The starting design is a nanobody directed at FliS, a bacterial flagellar secretion chaperone. It sits against the target's helices using its CDR2 and CDR3 loops.

Target: MMQKNPGVRDYKSMQILSSKPEKLILLLYDGAIKFIHQGQSSMEREELEEAHNNLIRAQNILAELMGSLNFDKGGEIASNLFRIYEFMHHTLVQANVKKDPVALGRVCEQLKRLRESWFQALKNEESKNVRETENGLELGGGSKKGISLRG

Starting nanobody: QVQLQESGGGLVQAGGSLRLSCAASGRTFSINAIGWFRKAPGKEREFVAAIIWGSEFAYYADSVKGRFAFSRDNAKNTVYLQMNSLKPEDTAVYYCVAGKSFLSIVRGDEGLNYWGQGTQVTVSS

In silico complex, binder last:
């Protein structure tokens, strides 16, 4: 009796769905970075209510990123990303309490690095899909996982 | 539990406007995002737009970008979708959807989200 491999079919389904959600993840990073920059600017102008509002908006995007992680498929990579997002979230809370624009800058730099890693992973996955379509089996026996997460 | 009440559908000529409303009640503290899907006869249900509740970050399907926009009334737990420059291909039943995850809403997961009963939008040529 031949039994179909649900993991392979699940990966192809997730790849199709994740190409759209993965590009949306880049937009979420851009939104968080924008709100943090606006919070910094507001702090510098001593507009503390506006600074608070922008930092809350950024914290909500980080919460979305944490809540969207797939621990079943992502394993250790998803766990590492969760810790990074949780640290960023905590840093935003503390920076808002202390009115600390330097800490906000650090979170922005971390987000930019993660964004670049996601962008490269999406670009590499796009190239892999084109090569897979042209050659059929060239990518099938790879020694690396098919999940393109970077932290 | 969360209950969603849609309103604002109707009949409009092409080029016209409608504003849909989605009012949430019940245990709304568990909602992080609200969105809209639509179902036209003979077509699969499709994503229209979604917004992260606390950040006002919104995402729109390509077919509606620049024509549809979110707003909300913080006092009433109500989200509005302003639909301008309506086309006959916008004709559908529009469903409000709410849930814990913005990405879950964009994916259209039925088991993780709360769904309204829908409101009909008809755009005549």
């Amino acid at each position: 009796m031949m039994q179909k491999n649900p993991g392979v079919r699940d990966y192809k389904s997730m790849q199709i769905l994740s190409s759209k959600p993965e590009k949306l993840i880049l937009l979420l990073y851009d939104g968080a970075i924008k709100f943090i920059h606006q919070g910094q600017s507001s702090m510098e102008r001593e507009e503390l209510e506006e600074a608070h509002n922008n930092l809350i908006r950024a914290q909500n995007i980080l919460a979305e990123l944490m809540g969207s992680l797939n621990f079943d498929k992502g394993g250790e990579i998803a766990s590492n990303l969760f810790r990074i997002y949780e640290f960023m979230h905590h840093t935003l809370v503390q920076a808002n309490v202390k009115k600390d624009p330097v800490a906000l800058g650090r979170v922005c730099e971390q987000l930019k690095r993660l964004r670049e890693s996601w962008f490269q992973a999406l670009k590499n996955e796009e190239s892999k899909n084109v090569r897979e379509t042209e050659n059929g089996l060239e990518l099938g026996g790879g020694s690396k996982k098919g999940i393109s997460l970077r932290g | 539990q969360v209950q969603l009440q849609e309103s604002g559908g109707g009949l409009v000529q092409a080029g016209g406007s409608l504003r849909l409303s989605c009012a949430a009640s019940g245990r709304t503290f568990s909602i992080n995002a609200i969105g809209w899907f639509r179902k036209a006869p003979g077509k699969e249900r499709e994503f229209v737009a979604a917004i992260i509740w606390g950040s006002e970050f919104a995402y729109y399907a390509d077919s509606v970008k620049g024509r549809f926009a979110f707003s909300r009334d913080n006092a009433k737990n109500t989200v509005y979708l302003q639909m301008n420059s309506l086309k006959p291909e916008d004709t559908a039943v529009y469903y409000c959807v709410a849930g814990k995850s913005f990405l879950s809403i964009v994916r259209g997961d039925e088991g993780l989200n709360y769904w309204g009963q829908g409101t009909q939008v008809t755009v005549s040529s």

Positions are counted sequentially along each chain, not by an antibody numbering scheme. In CDR2, F57 and Y59 cover a hydrophobic patch that includes target L24 and L27, while S101, F102 and L103 of CDR3 hydrogen-bond to target E64.

All structures and binding outcomes here come from computation, and none has been measured. Each step edits the reference, meaning the best design so far, and is compared with it.

## Step 1: position 59

Binder Y59 rests on target L24 and L27. What follows from Y to P at position 59?

Prediction: The variant is far less likely to bind, by the model, and has no reliable pose. Proline removes the aromatic ring and constrains the backbone, and either could be responsible.

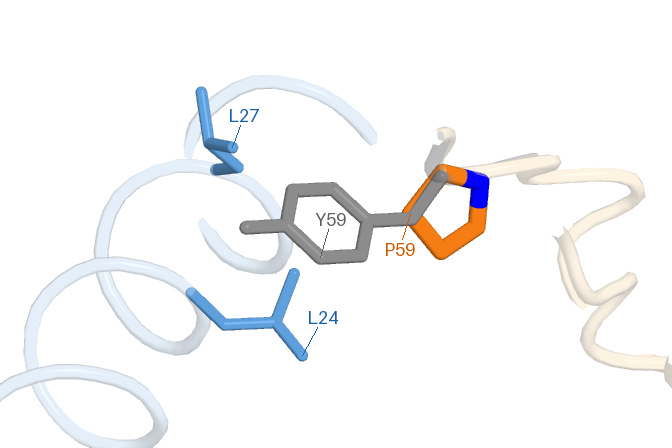
Y to P at position 59, overlaid on the earlier pose, with the old side chain gray, the new one orange and target L24 and L27 blue. Throughout, dashed lines are the polar contacts of just the one model drawn; only those that persist from model to model count as bonds in the text.

## Step 2: positions 101, 106 and 107

Binder S101 hydrogen-bonds to target E64, V106 contacts L24, and R107 grazes P21. How do S to R at position 101, V to Y at 106 and R to P at 107 fare?

Prediction: The variant scores below the reference and docks differently. R101 lies against E64 without the hydrogen bond, Y106 covers P21 and L24, and P107 has no lasting contact. No single edit can be blamed.

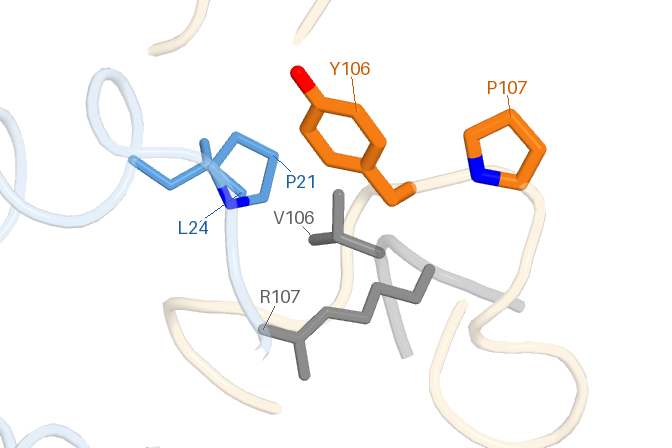
V to Y at position 106 and R to P at 107, with target P21 and L24.

## Step 3: positions 105 and 110

Neither binder I105 nor E110 touches the target consistently. What do I to V at position 105 and E to D at 110 do?

Prediction: Modelled affinity decreases, and the pose becomes uncertain. The contacts do not explain this.

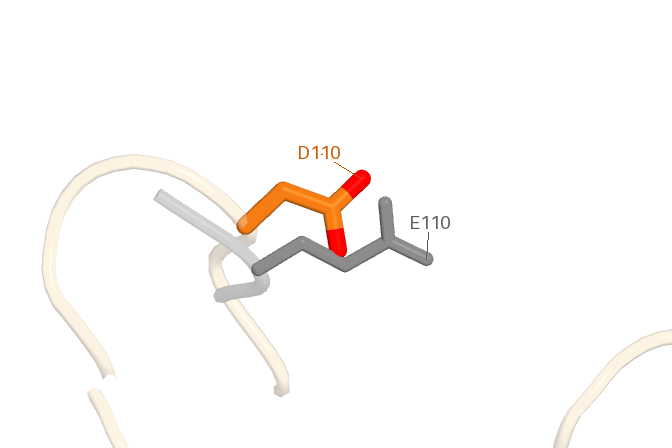
E to D at position 110, with no target residue near enough to draw.

## Step 4: positions 55, 103 and 107

Binder S55 touches target R57, L103 contacts L24 and S68, and R107 grazes P21. What comes of S to Y at position 55, L to I at 103 and R to I at 107?

Prediction: The design underperforms in silico, in a different pose. Y55 lies on target L27, D30, G31 and K34. I103 keeps the backbone bond to E64 but now meets K20 and L28, and I107 brushes K20. The bulkier tyrosine or the branched isoleucines may fit the original pose poorly.

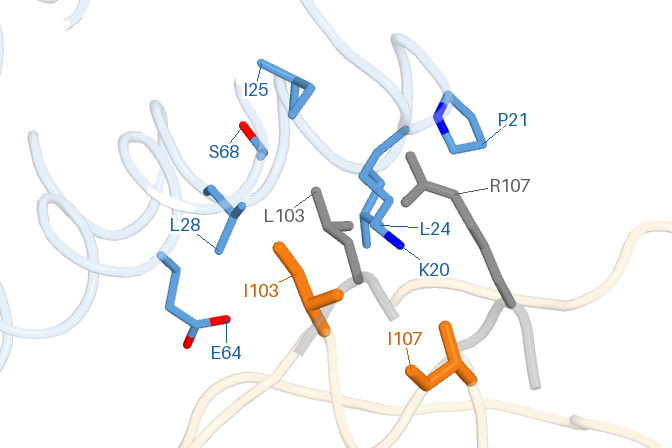
L to I at position 103 and R to I at 107, with target residues including K20, L28 and E64.

## Step 5: position 103

Binder L103 fits against target L24 and S68, with its backbone bonded to E64. What is the effect of L to A at position 103?

Prediction: Computed affinity decreases sharply, and no dependable pose emerges. Alanine can still offer the backbone bond, so the loss suggests that side-chain bulk matters here.

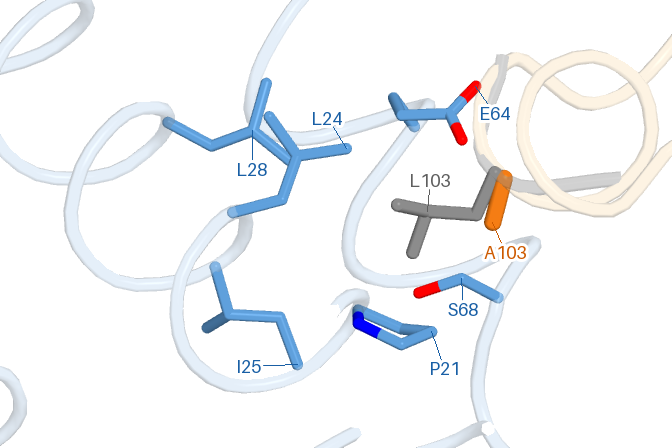
L to A at position 103, overlaid on the earlier pose, with target residues including L24, E64 and S68.

## Step 6: positions 54 and 103

The backbone of binder G54 bonds to target N60, and L103 contacts L24, E64 and S68. What happens with G to E at position 54 and L to R at 103?

Prediction: The variant scores below the reference, with no settled placement. Both edits introduce charge at the interface, and their effects cannot be separated.

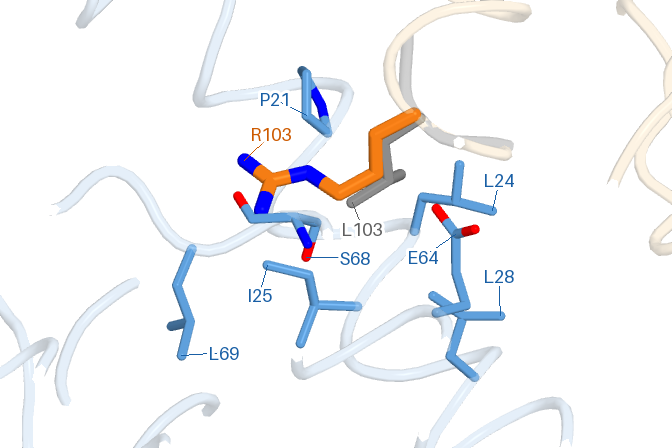
L to R at position 103, overlaid on the earlier pose, with target residues including L24, I25, E64 and S68.

## Step 7: position 102

Binder F102 leans on target E64 and bonds to it through the backbone. How does F to M at position 102 compare?

Prediction: It outperforms the reference in silico and replaces it. M102 keeps both interactions and also reaches L24, perhaps because a flexible chain fits where a rigid ring does not. As the pose shifts, binder F57 gains target L24, I52 gains N60, and Y59 bonds to the S19 backbone, although S101 loses its bond to E64.

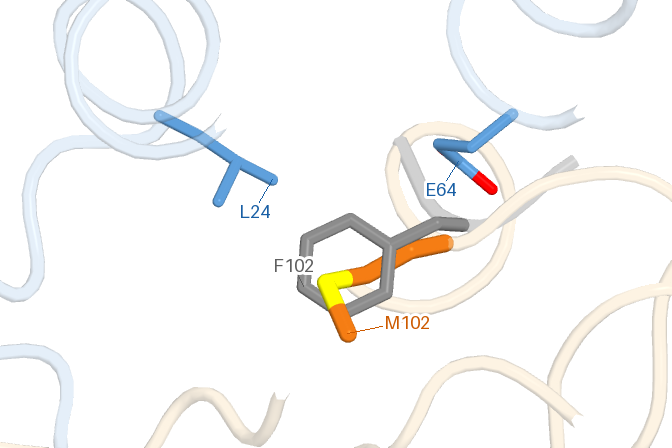
F to M at position 102, with the old binder overlaid on the new pose beside target L24 and E64.

## Step 8: position 110

Binder E110 has no lasting target contact. What does E to D at position 110 do alone?

Prediction: Modelled affinity is essentially unchanged, and the reference stays. D110 also makes no stable contact, and a pose shift costs Y59 its bond to target S19. This hints that the edit at 105 mattered more in step 3, though the background differs.

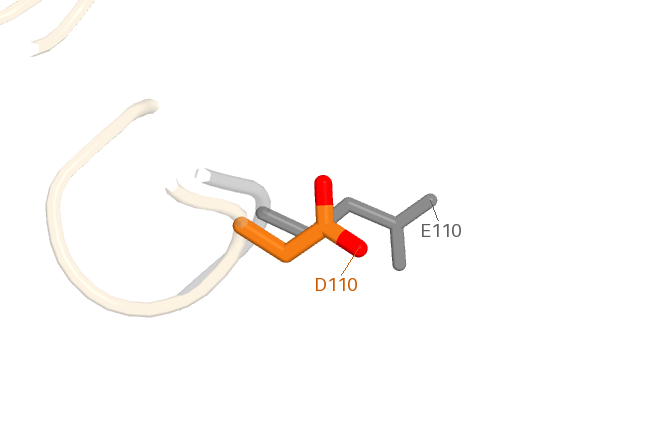
E to D at position 110, with the old binder overlaid on the new pose and no target residue near enough to draw.

## Step 9: position 103

Binder L103 now touches target P21 and S68 and retains its backbone bond to E64. What about L to H at position 103?

Prediction: The variant is less likely to bind, by the model. In a shifted pose, H103 contacts L24 and S68 and adds a side-chain bond to E64. Its polar ring may suit the hydrophobic surroundings less well than an aliphatic chain.

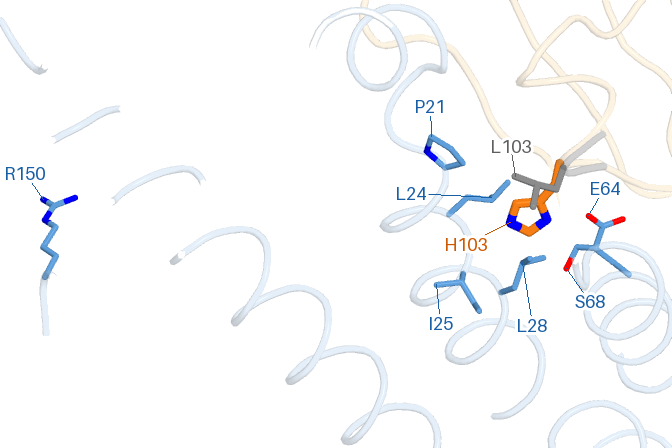
L to H at position 103, with target residues including P21, L24, E64 and S68.

## Step 10: position 59

Binder Y59 covers target L24 and L27 and bonds to the backbone of S18 and S19. What results from Y to G at position 59?

Prediction: Expected affinity decreases. G59 only brushes target M14 and I16, and the nanobody slides so that its F47 and Y60 meet the target's N-terminal stretch. Those contacts apparently cannot replace the ring's packing, whose loss would also fit step 1.

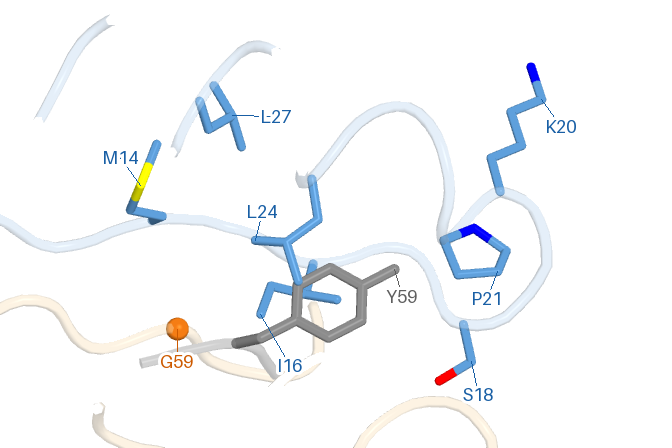
Y to G at position 59, with target residues including M14, I16, L24 and L27.

## Step 11: positions 54 and 107

Binder G54 bonds through its backbone to target N60, and R107 grazes R150 and G151. How do G to D at position 54 and R to S at 107 fare?

Prediction: The variant scores far below the reference. D54 keeps the bond and S107 sits free, but binder I52 leaves N60 and M102 stops packing against E64. As in step 6, an acid at 54 may be unwelcome near target E64, though neither step isolates it.

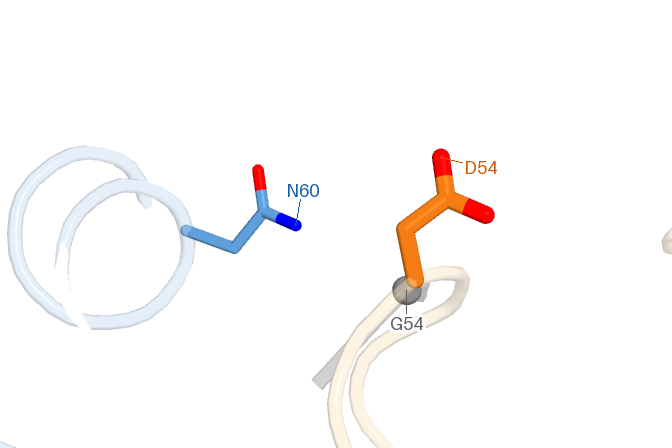
G to D at position 54, with target N60.

## Step 12: positions 55, 104 and 108

Binder S55 touches target R57 and bonds to its backbone, while S104 and G108 have no stable contacts. What follows from S to A at position 55, S to K at 104 and G to T at 108?

Prediction: Modelled affinity increases, and all three edits enter the reference. K104 rests on target S68 and bonds to the backbone of G67 and L69. A55 lightly touches F35, R57, N60 and I61, and T108 stays free. Binder S101 regains its E64 bond, while F57 leaves G31 and I61. Lysine's reach to backbone carbonyls is a plausible contributor, but it is not tested alone.

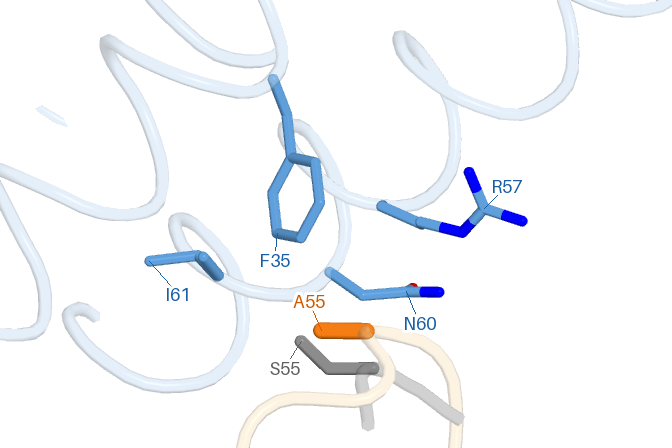
S to A at position 55, with target F35, R57, N60 and I61.

## Step 13: position 29

Binder F29, in CDR1, makes no consistent target contact. What does F to S at position 29 do?

Prediction: The variant scores about level with the reference and is not kept. S29 is also off the interface, which probably explains the result, although binder K100 loses contact with target G67.

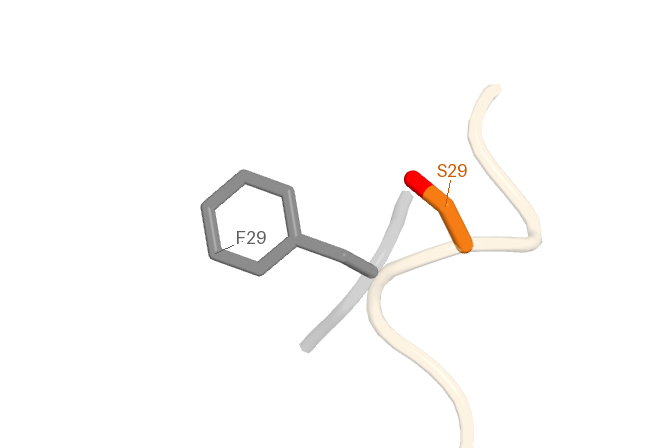
F to S at position 29, with no target residue near enough to draw.

## Step 14: positions 58 and 103

Binder A58 has no lasting contact, while L103 lies on target L24, L28 and S68 and bonds to E64 by its backbone. What comes of A to T at position 58 and L to R at 103?

Prediction: This design is more likely to bind, by the model, and becomes the reference. R103 keeps leucine's contacts, adds I25 and hydrogen-bonds to S68, while T58 stays off the target. Arginine's long aliphatic stem may pack like leucine while adding a polar interaction, though T58 could help indirectly. The loss in step 6 may therefore reflect E54 or the earlier background.

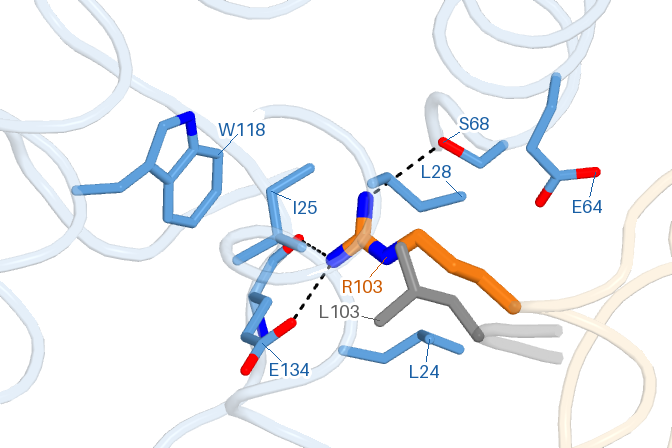
L to R at position 103, with target residues including L24, I25, L28, E64 and S68.

## Step 15: positions 102 and 103

Binder M102 touches target L24, R103 spans L24, I25, L28 and S68, and both backbones bond to E64. What happens with M to F at position 102 and R to L at 103?

Prediction: The variant underperforms in silico. F102 meets L28 and E64 instead of L24, L103 lacks the I25 contact and the S68 bond, and K104 loses its bond to target L69. Since T58 remains, the pair at 102 and 103 appears to matter.

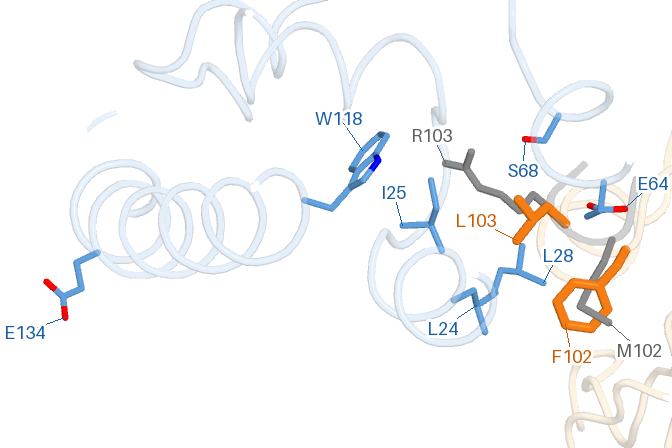
M to F at position 102 and R to L at 103, with target residues including L24, I25, L28, E64 and S68.

## Step 16: positions 59, 102 and 103

Binder Y59 covers target L24 and L27 and bonds to S19, M102 touches L24, and R103 reaches I25 and bonds to S68. How do Y to F at position 59, M to Y at 102 and R to L at 103 compare?

Prediction: Computed affinity decreases steeply. F59 still covers the leucines but has no hydroxyl for S19. Y102 keeps L24, while L103 again lacks the I25 contact and the S68 bond. The missing polar links may add up, but the edits are not separated.

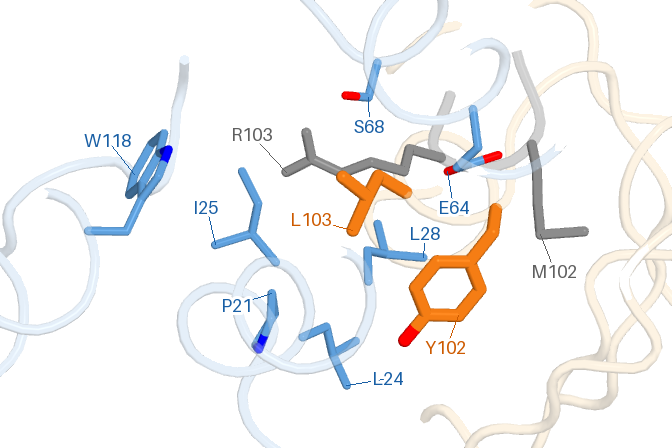
M to Y at position 102 and R to L at 103, with target residues including L24, I25, E64 and S68.

## What FliS favors

The best design comes from step 14 and carries A55, T58, M102, R103, K104 and T108. It scores far above the start, with a confidently predicted interface.

Final nanobody: QVQLQESGGGLVQAGGSLRLSCAASGRTFSINAIGWFRKAPGKEREFVAAIIWGAEFTYYADSVKGRFAFSRDNAKNTVYLQMNSLKPEDTAVYYCVAGKSMRKIVRTDEGLNYWGQGTQVTVSS

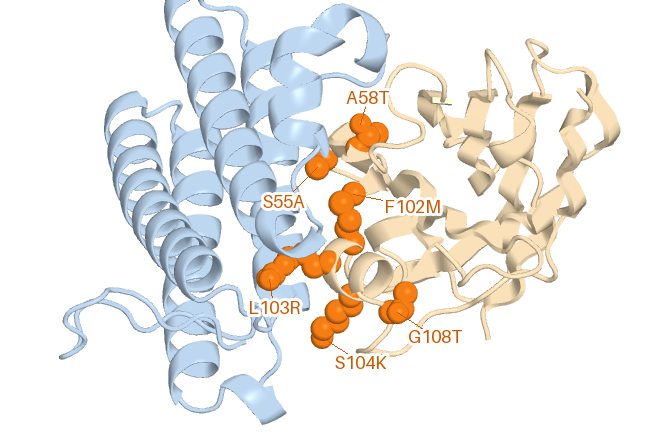
The final complex, with the target pale blue, the binder pale orange and the side chains that differ from the start as orange spheres.

The predictions favor covering target L24, L27 and L28 with aromatic residues at binder positions 57 and 59, where tyrosine also bonds to the S19 backbone. Target E64 anchors CDR3 through the S101 side chain and the backbone at 102 and 103. Flexible methionine is preferred to phenylalanine at 102, and 103 favors a long aliphatic chain, with arginine also bonding to S68. The best design also uses lysine at 104 to reach the backbone of G67 and L69, and keeps small residues at 54 and 55 beside target N60. At the edges, binder E56 forms a salt bridge with target R57 and E110 bonds to N70.

The predictions argue against removing the ring at 59, placing alanine or histidine at 103 and, less certainly, putting an acid at 54.